# CDR3 mutations in a nanobody designed against a DUF2470 domain-containing protein

Target, a DUF2470 domain-containing protein: MPHIFESDVVAAILRHMNVDHADDNFLIARAFATASDLKITDAVMTDLDGHSGVWQITRAGIPEELRVPWPGGPIDERAAVRREIVALYDVACEKLGIEPRPH

Starting nanobody: QVQLVESGGGSVQAGGSLRLSCAASGSISSFGSKAWFRQAPGKGREGVAVITNGKTYADAVKGRFTISQDNAKNTLYLQMNSLKPEDTAMYYCAASSIKLSTDYGYHEALMVYWGQGTQVTVSS

The predicted pose of the binder on its target:
């Protein structure tokens, strides 16, 4: 069973990603979402647990869920969430052929 | 821009052996994760073997298959022994720059580079 983080921890992480790193959400969505001729117009992080992060992405006004596993495997600490999101960002950049920013 | 090319597939009788090769256009040692996947007709693509910090195998092939790499030849290998008809599949080599965990299984979605595949057919 995946680790379930405390609700205030999840809320803080989601706020950080959605306010300060919205471009990263967009890159992750572009890299991991099923291929489509419809452009992704919105990507927000909506949840996370010890196994994966969850984003809601929007195409032509229609939302869909995107669940992406943590590259380092199961986690149970808040600090590990940041590490795994950075890893997902790096994979996303590699898939898209974009040079990642320094961390 | 990174190219992976599989070879060594073919037809073999049950009990036989094959060695698959995956030639990389860049340095194979620079990839944190290197893996073999397979896809049987009408089925999803599944992980077979992976090199990250160590080597991990799917239960169905454990003891029969060996993943290895030769950095000088820039090549990833899959030695397949004691082949069974259920091993019949298209075999793919895959890689990622990031060292992926195998703690809870292979994640096809996290592999970045893929070969086009080589067919392995095992007859009874």

The nanobody met the target through its CDR3 loop. The site included helical residues Phe32, Val91, Glu94 and Lys95, the strand residue Pro69, and loop residues Pro71 and Gly72. Numbering is sequential along each chain, without an antibody scheme; every residue named below from 97 upward is the binder's, and every lower one is the target's.

All structures and outcomes came from a predictive model, so real binding may differ. Each variant was compared with the working design, the best one up to that point.

## A109G

Binder Ala109 formed a backbone hydrogen bond to target Lys95. Replacing it with glycine was expected to enhance affinity, and this variant became the working design.

Gly109 kept the bond. Ile98, Asp103 and Tyr104 gained packing on target Pro71, Pro74 and Pro69, respectively, while Ser97 lost its backbone bond to Glu94. Glycine's conformational freedom may have let CDR3 settle against the prolines.

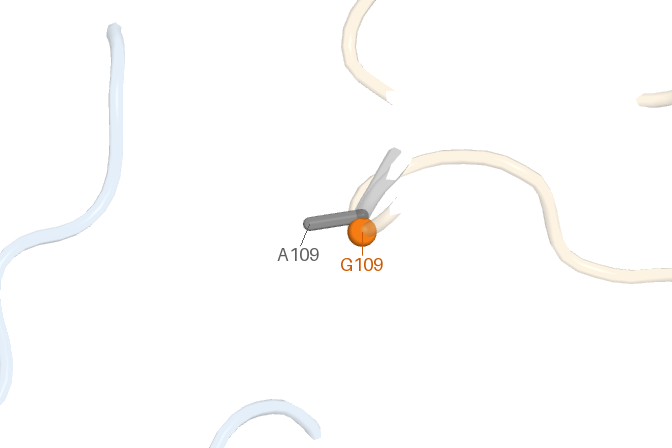
Close-up of A109G, with old side chains gray, new ones orange and target residues blue throughout the close-ups, though no target residue is near enough to appear here. Dashes in these pictures mark polar contacts in a single prediction; some don't hold up in repeat predictions, and the text doesn't count them.

## M111I

Met111, changed here to isoleucine, also bonded to target Lys95 through its backbone. The predicted effect was positive, and the mutation was carried forward.

The bond persisted, and neighboring Leu110 picked up packing on Pro69, as in the starting design. Since Ile111 added no contact of its own, its stiffer, branched side chain may have helped by steadying the loop.

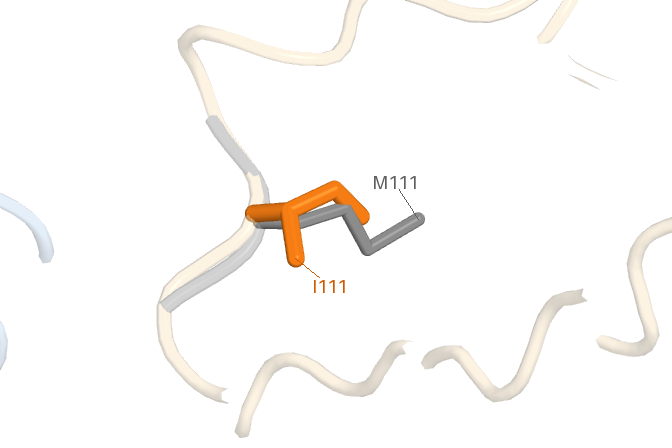
Close-up of M111I, with no target residue in range.

## L110M

Leu110 lay against a nonpolar patch formed by target Phe32, Pro69 and Pro71. With methionine there, the nanobody was less likely to bind, by the model, so leucine stayed.

Met110 kept those partners and reached Leu88, but Asp103 lost Pro74 and His107 lost Pro69. In this setting, the longer reach seemed to cost packing elsewhere.

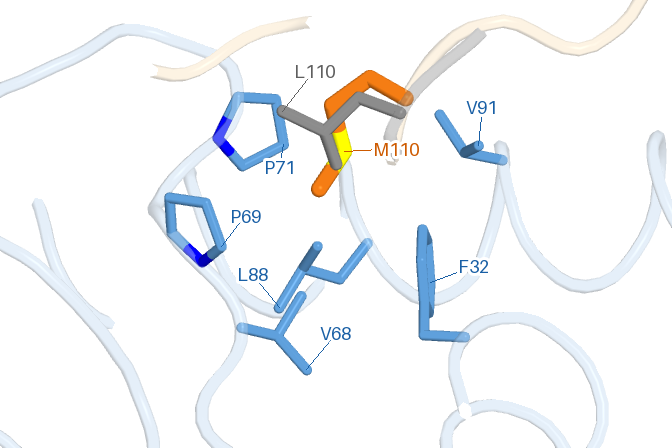
L110M among target Phe32, Pro69, Pro71 and Leu88.

## Y104L

Tyr104 hydrogen-bonded to the backbone of target His51 and packed against His51, Pro69, Gly73 and Pro74. Leucine in its place was expected to reduce affinity and was not kept.

Leu104 found no lasting partner. Tyr106 moved onto Pro69 and Pro74, but Asp103, His107 and Leu110 each lost a proline contact. A flat ring probably suited this glycine- and proline-rich surface better than a branched chain.

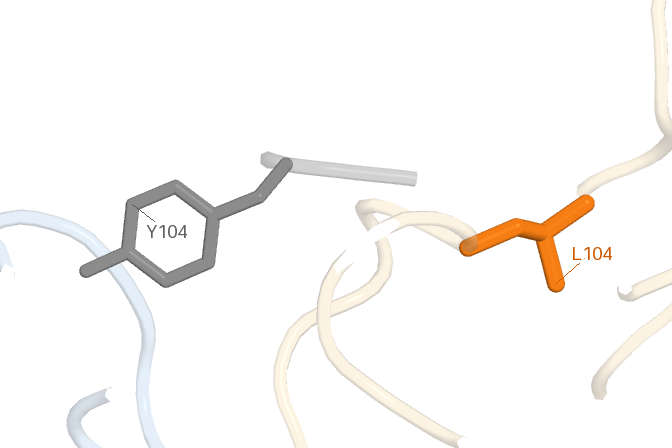
Y104L with the old binder laid onto the new pose and no target residue close enough to draw.

## L110V

Valine replaced Leu110 at the patch of target Phe32, Pro69 and Pro71. The predicted effect was strongly negative, and the working design stood.

The model could no longer place the nanobody reliably. One carbon shorter and branched next to the backbone, valine may have been unable to span the patch.

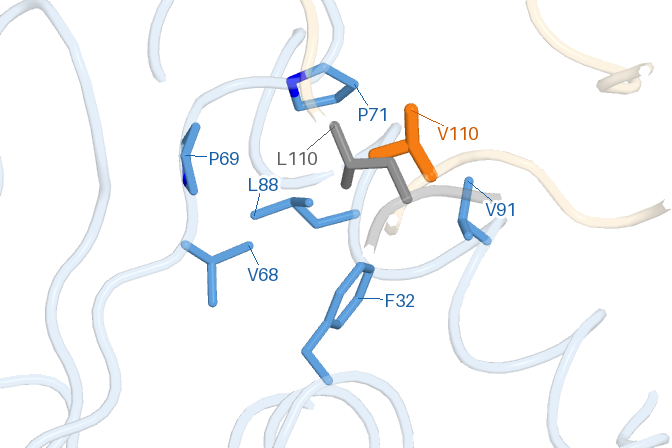
L110V beside target Phe32, Pro69, Pro71 and Val91.

## L100F, T102L and L110M

Leu100 rested on target Pro71, Thr102 had no persistent target contact, and Leu110 covered Phe32, Pro69 and Pro71. Changing them to phenylalanine, leucine and methionine was expected to enhance affinity greatly. All three entered the working design.

Phe100 only grazed Pro71, Leu102 had no regular partner, and Met110 packed on Phe32 and Pro71. His107 gained Phe32, while Ser101 lost its backbone bond to Pro71 and its packing on Gly72, and Asp103 lost Pro74. These contacts did not explain the gain. L110M alone had been unfavorable, so one or both companion mutations mattered, perhaps by reshaping the loop.

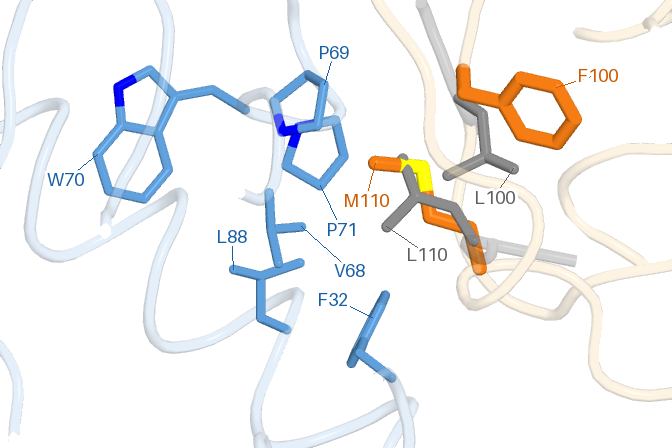
L110M and L100F with target Phe32, Pro69, Trp70, Pro71 and Leu88.

## G109P

Gly109, whose backbone bonded to target Lys95, was changed to proline. By the model, this variant was far less likely to bind, and it was dropped.

No dependable pose emerged. Proline's ring restricts the backbone and may have excluded the conformation that glycine adopted.

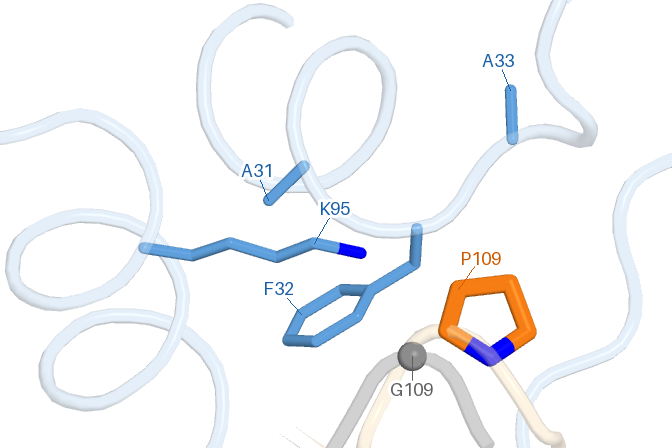
G109P near target Ala31, Phe32, Ala33 and Lys95.

## K99Y, F100D and I111F

Lys99 and Phe100 lightly brushed target Pro71, and Ile111 had only slight contact with Lys95. Together, tyrosine, aspartate and phenylalanine at these positions were expected to reduce affinity sharply. None was retained.

The arrangement of the complex became uncertain. Aspartate would put a charge near nonpolar Pro71, but this variant could not separate the three effects.

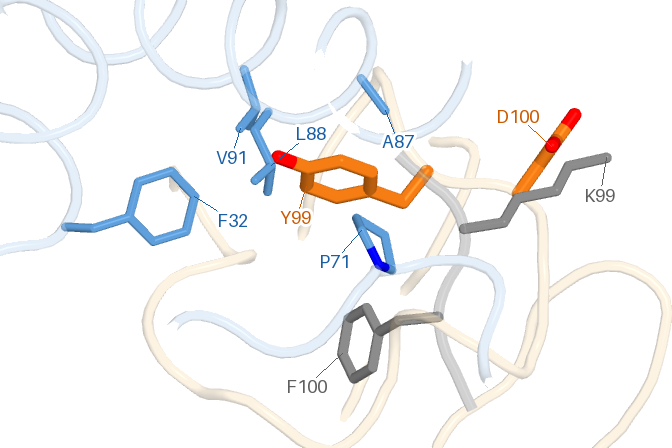
K99Y and F100D laid onto the earlier design's pose, with target Phe32, Pro71, Leu88 and Val91.

## I111F

Ile111, in marginal contact with target Lys95, was changed to phenylalanine on its own. The predicted effect was strongly negative, so isoleucine remained.

The model found no convincing placement. This mutation could by itself account for the preceding result. With so little target contact at stake, the bulky ring may have disturbed CDR3's own fold.

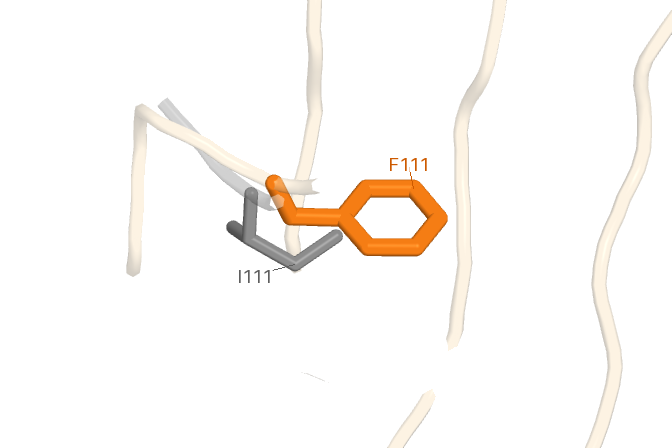
I111F laid onto the earlier design's pose, with no target residue nearby to draw.

## Y104R, G105E and Y106F

Tyr104 now lay along target Gly72, Gly73 and Pro74. Gly105 skimmed Pro69 and Trp70, and Tyr106 skimmed Pro69. Substituting arginine, glutamate and phenylalanine made binding much less likely, by the model, and the set was discarded.

Arg104 packed only on Gly73, Glu105 lay against Pro69, and Phe106 still just reached Pro69. Lost ring packing, two new charges or a stiffer backbone at 105 could each have contributed.

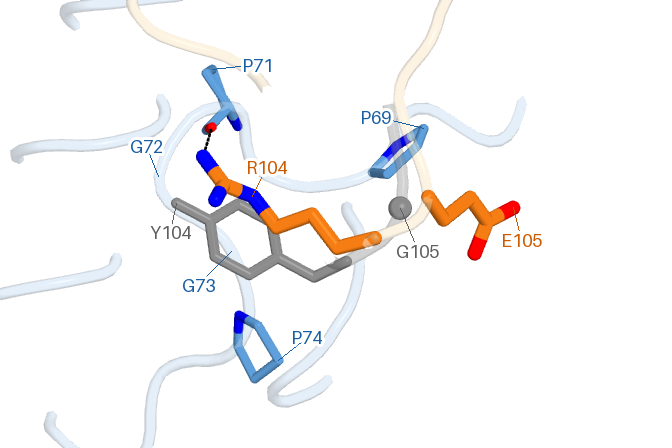
Y104R and G105E against target Pro69, Pro71, Gly72, Gly73 and Pro74.

## F100T

Threonine replaced Phe100, which made only glancing contact with target Pro71. A large reduction in affinity was expected, and phenylalanine was kept.

The pose was no longer well defined, which the loss of so light a contact hardly explained. A sizeable nonpolar side chain here, like the earlier leucine, may have supported the loop's shape.

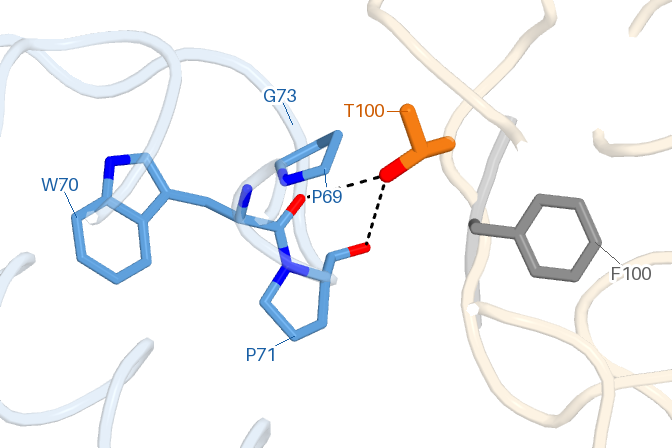
F100T near target Pro69, Trp70, Pro71 and Gly73.

## G109T

Threonine was introduced at Gly109, the backbone partner of target Lys95. Its predicted effect was heavily negative, leaving the working design unchanged.

As with proline, the model gave no trustworthy complex. Both residues limit backbone angles and add bulk, which suggested that this position needed freedom, space or both.

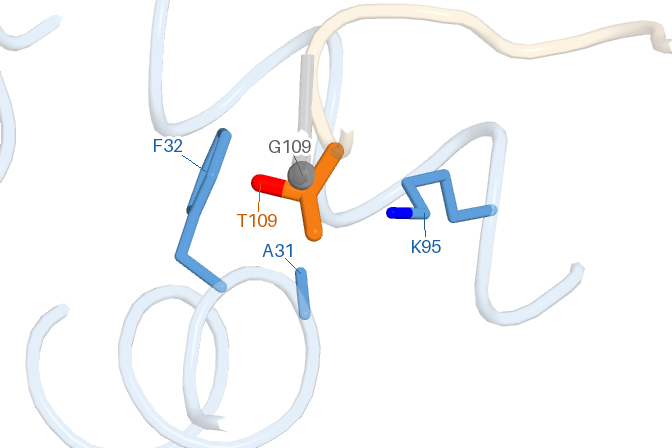
G109T beside target Ala31, Phe32 and Lys95.

## S97A, Y106H and V112A

Ser97 hydrogen-bonded to target Glu94, Tyr106 lightly met Pro69, and Val112 packed on Glu94 and Lys95. With alanine at 97 and 112 and histidine at 106, the nanobody was far less likely to bind, by the model. The mutations were set aside.

No reliable binding arrangement was found. The alanines removed a hydroxyl and nonpolar bulk facing the same helix, a plausible cause, although Y106H could also have contributed.

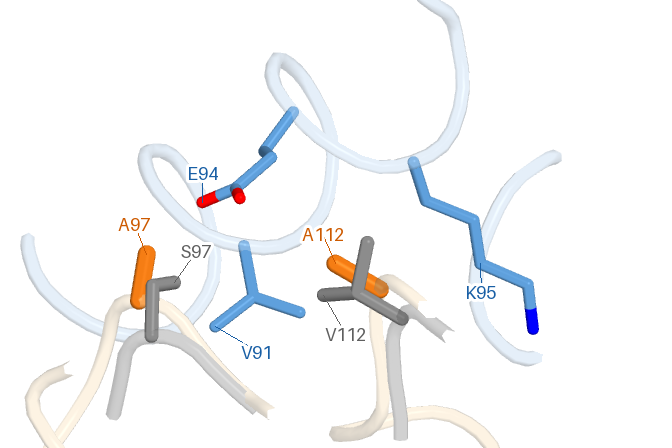
V112A and S97A facing target Val91, Glu94 and Lys95.

## I98M

Ile98 bridged target Pro71 and Val91. With methionine there, the predicted effect was roughly neutral, and the working design kept isoleucine.

Met98 held both contacts and extended to Ala87 and Leu88, while Ile111 regained its backbone bond to Lys95. The cost of ordering a more flexible side chain may have offset these additions.

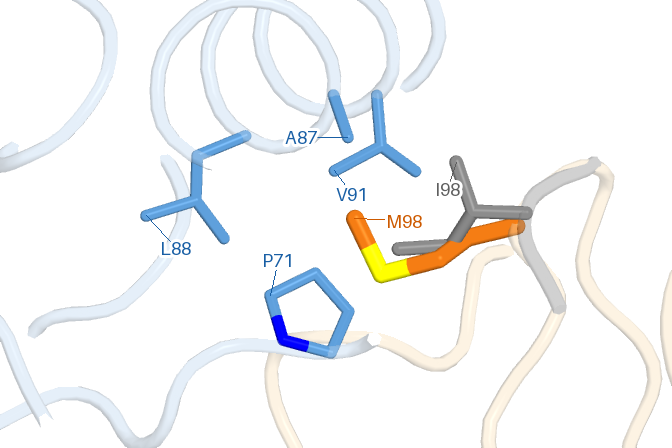
I98M with target Pro71, Ala87, Leu88 and Val91.

## Y104R

Arginine alone replaced Tyr104, which covered target Gly72, Gly73 and Pro74. This was expected to reduce affinity and was not adopted.

Arg104 hydrogen-bonded to the Gly72 backbone but packed only on Gly73. Like leucine, it apparently could not match the ring's broad coverage. The loss was milder than with G105E and Y106F included, so one or both had probably added to it.

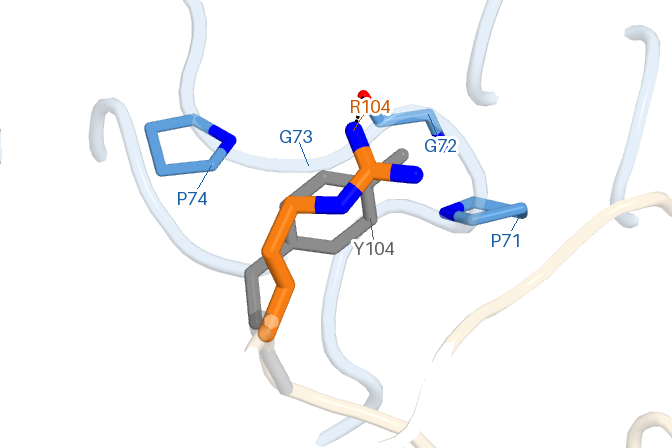
Y104R along target Pro71, Gly72, Gly73 and Pro74.

## G109A

Gly109, bonded through its backbone to target Lys95, was returned to the original alanine. Binding became less likely, by the model, and glycine stayed.

Ala109 kept the bond and packed on Phe32. His107 gained a hydrogen bond to the Phe32 backbone, Met110 reached Pro69, and Ile111 bonded to Lys95. These additions did not explain the decline, but glycine had now been preferred in two backgrounds, possibly because it eased backbone strain.

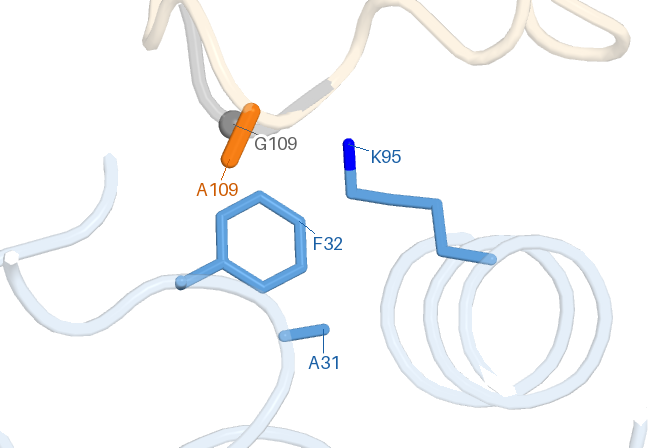
G109A next to target Ala31, Phe32 and Lys95.

## Y113V

Tyr113 had hydrogen-bonded to target Glu94 in the starting design but now only brushed it. Valine there had a strongly negative predicted effect and was rejected.

Val113 made no consistent contact with the target. The penalty was large for such a faint interaction, so the ring may also have braced the base of CDR3.

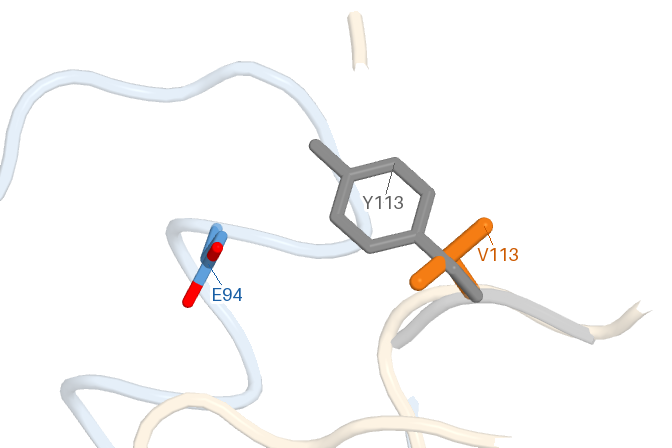
Y113V with target Glu94.

## M110F

Met110 packed against target Phe32 and Pro71. Phenylalanine in its place was expected to enhance affinity, and the variant became the working design.

Phe110 retained both partners and added Leu88. Methionine had once reached Leu88 without benefit, so the advantage probably lay in a broad, rigid ring fitting between the target's aromatic and proline rings.

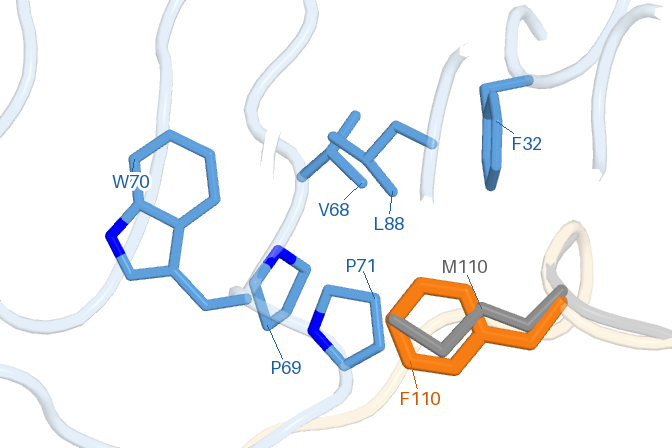
M110F among target Phe32, Pro69, Pro71 and Leu88.

## G105R, F110N and V112L

Gly105 lightly contacted target Pro69 and Trp70, Phe110 packed on Phe32, Pro71 and Leu88, and Val112 leaned on Glu94. Changing them to arginine, asparagine and leucine was expected to reduce affinity severely, and none was kept.

The model could not settle on a pose. Polar asparagine at the nonpolar patch was a likely cause, though it was not tested alone.

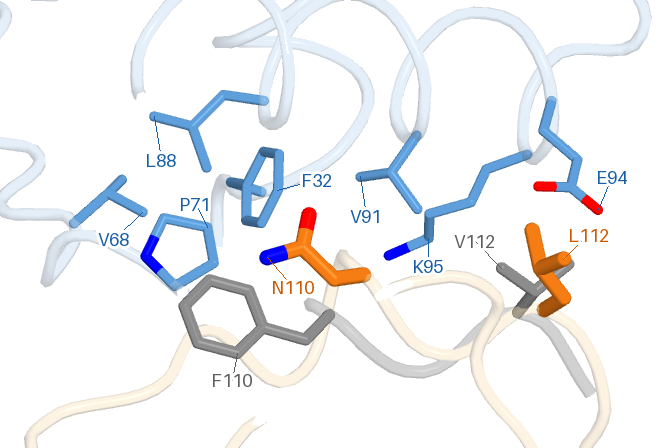
F110N and V112L laid onto the earlier design's pose, with target Phe32, Pro71, Leu88, Glu94 and Lys95.

## The final design

The best design overall was the M110F variant: QVQLVESGGGSVQAGGSLRLSCAASGSISSFGSKAWFRQAPGKGREGVAVITNGKTYADAVKGRFTISQDNAKNTLYLQMNSLKPEDTAMYYCAASSIKFSLDYGYHEGFIVYWGQGTQVTVSS

Relative to the start, it carried L100F, T102L, A109G, L110F and M111I. It was far more likely to bind, by the model, and its interface was predicted with confidence.

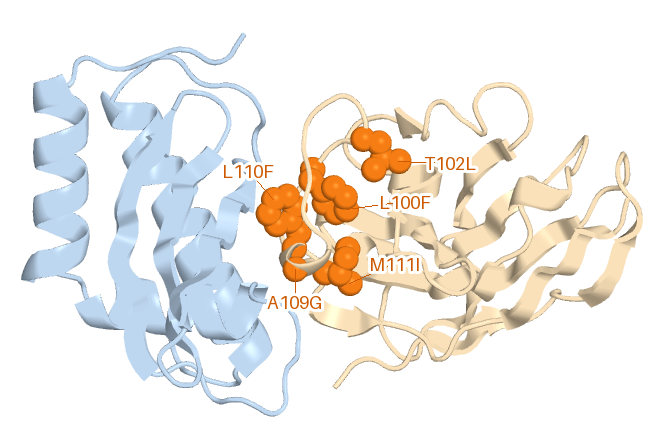
The whole final complex, with the target pale blue, the binder pale orange and side chains that differ from the start as orange spheres.

## What the predictions favored at this site

The predictions favored nonpolar and aromatic side chains over the target's prolines and neighboring helices. Binder 110 did best as phenylalanine, against target Phe32, Pro71 and Leu88. Position 98 accepted isoleucine or methionine between Pro71 and Val91. Tyrosine was preferred at 104, where it covered Gly72 through Pro74 and bonded to the Gly72 backbone. His107, never varied, packed on Phe32, Val68 and Pro69.

At the helix, Ser97 bonded to target Glu94 and Val112 packed against it, though neither was tested alone. Position 109 bonded to Lys95 through its backbone and favored glycine. Phe100, Ile111 and Tyr113 mattered despite little direct contact, perhaps by holding CDR3 in shape.

The substitutions to avoid, by the model, were proline, threonine and, less severely, alanine at 109; valine at 110 or 113; threonine at 100; phenylalanine at 111; and leucine or arginine at 104. Extra contacts alone did not reliably improve predicted affinity.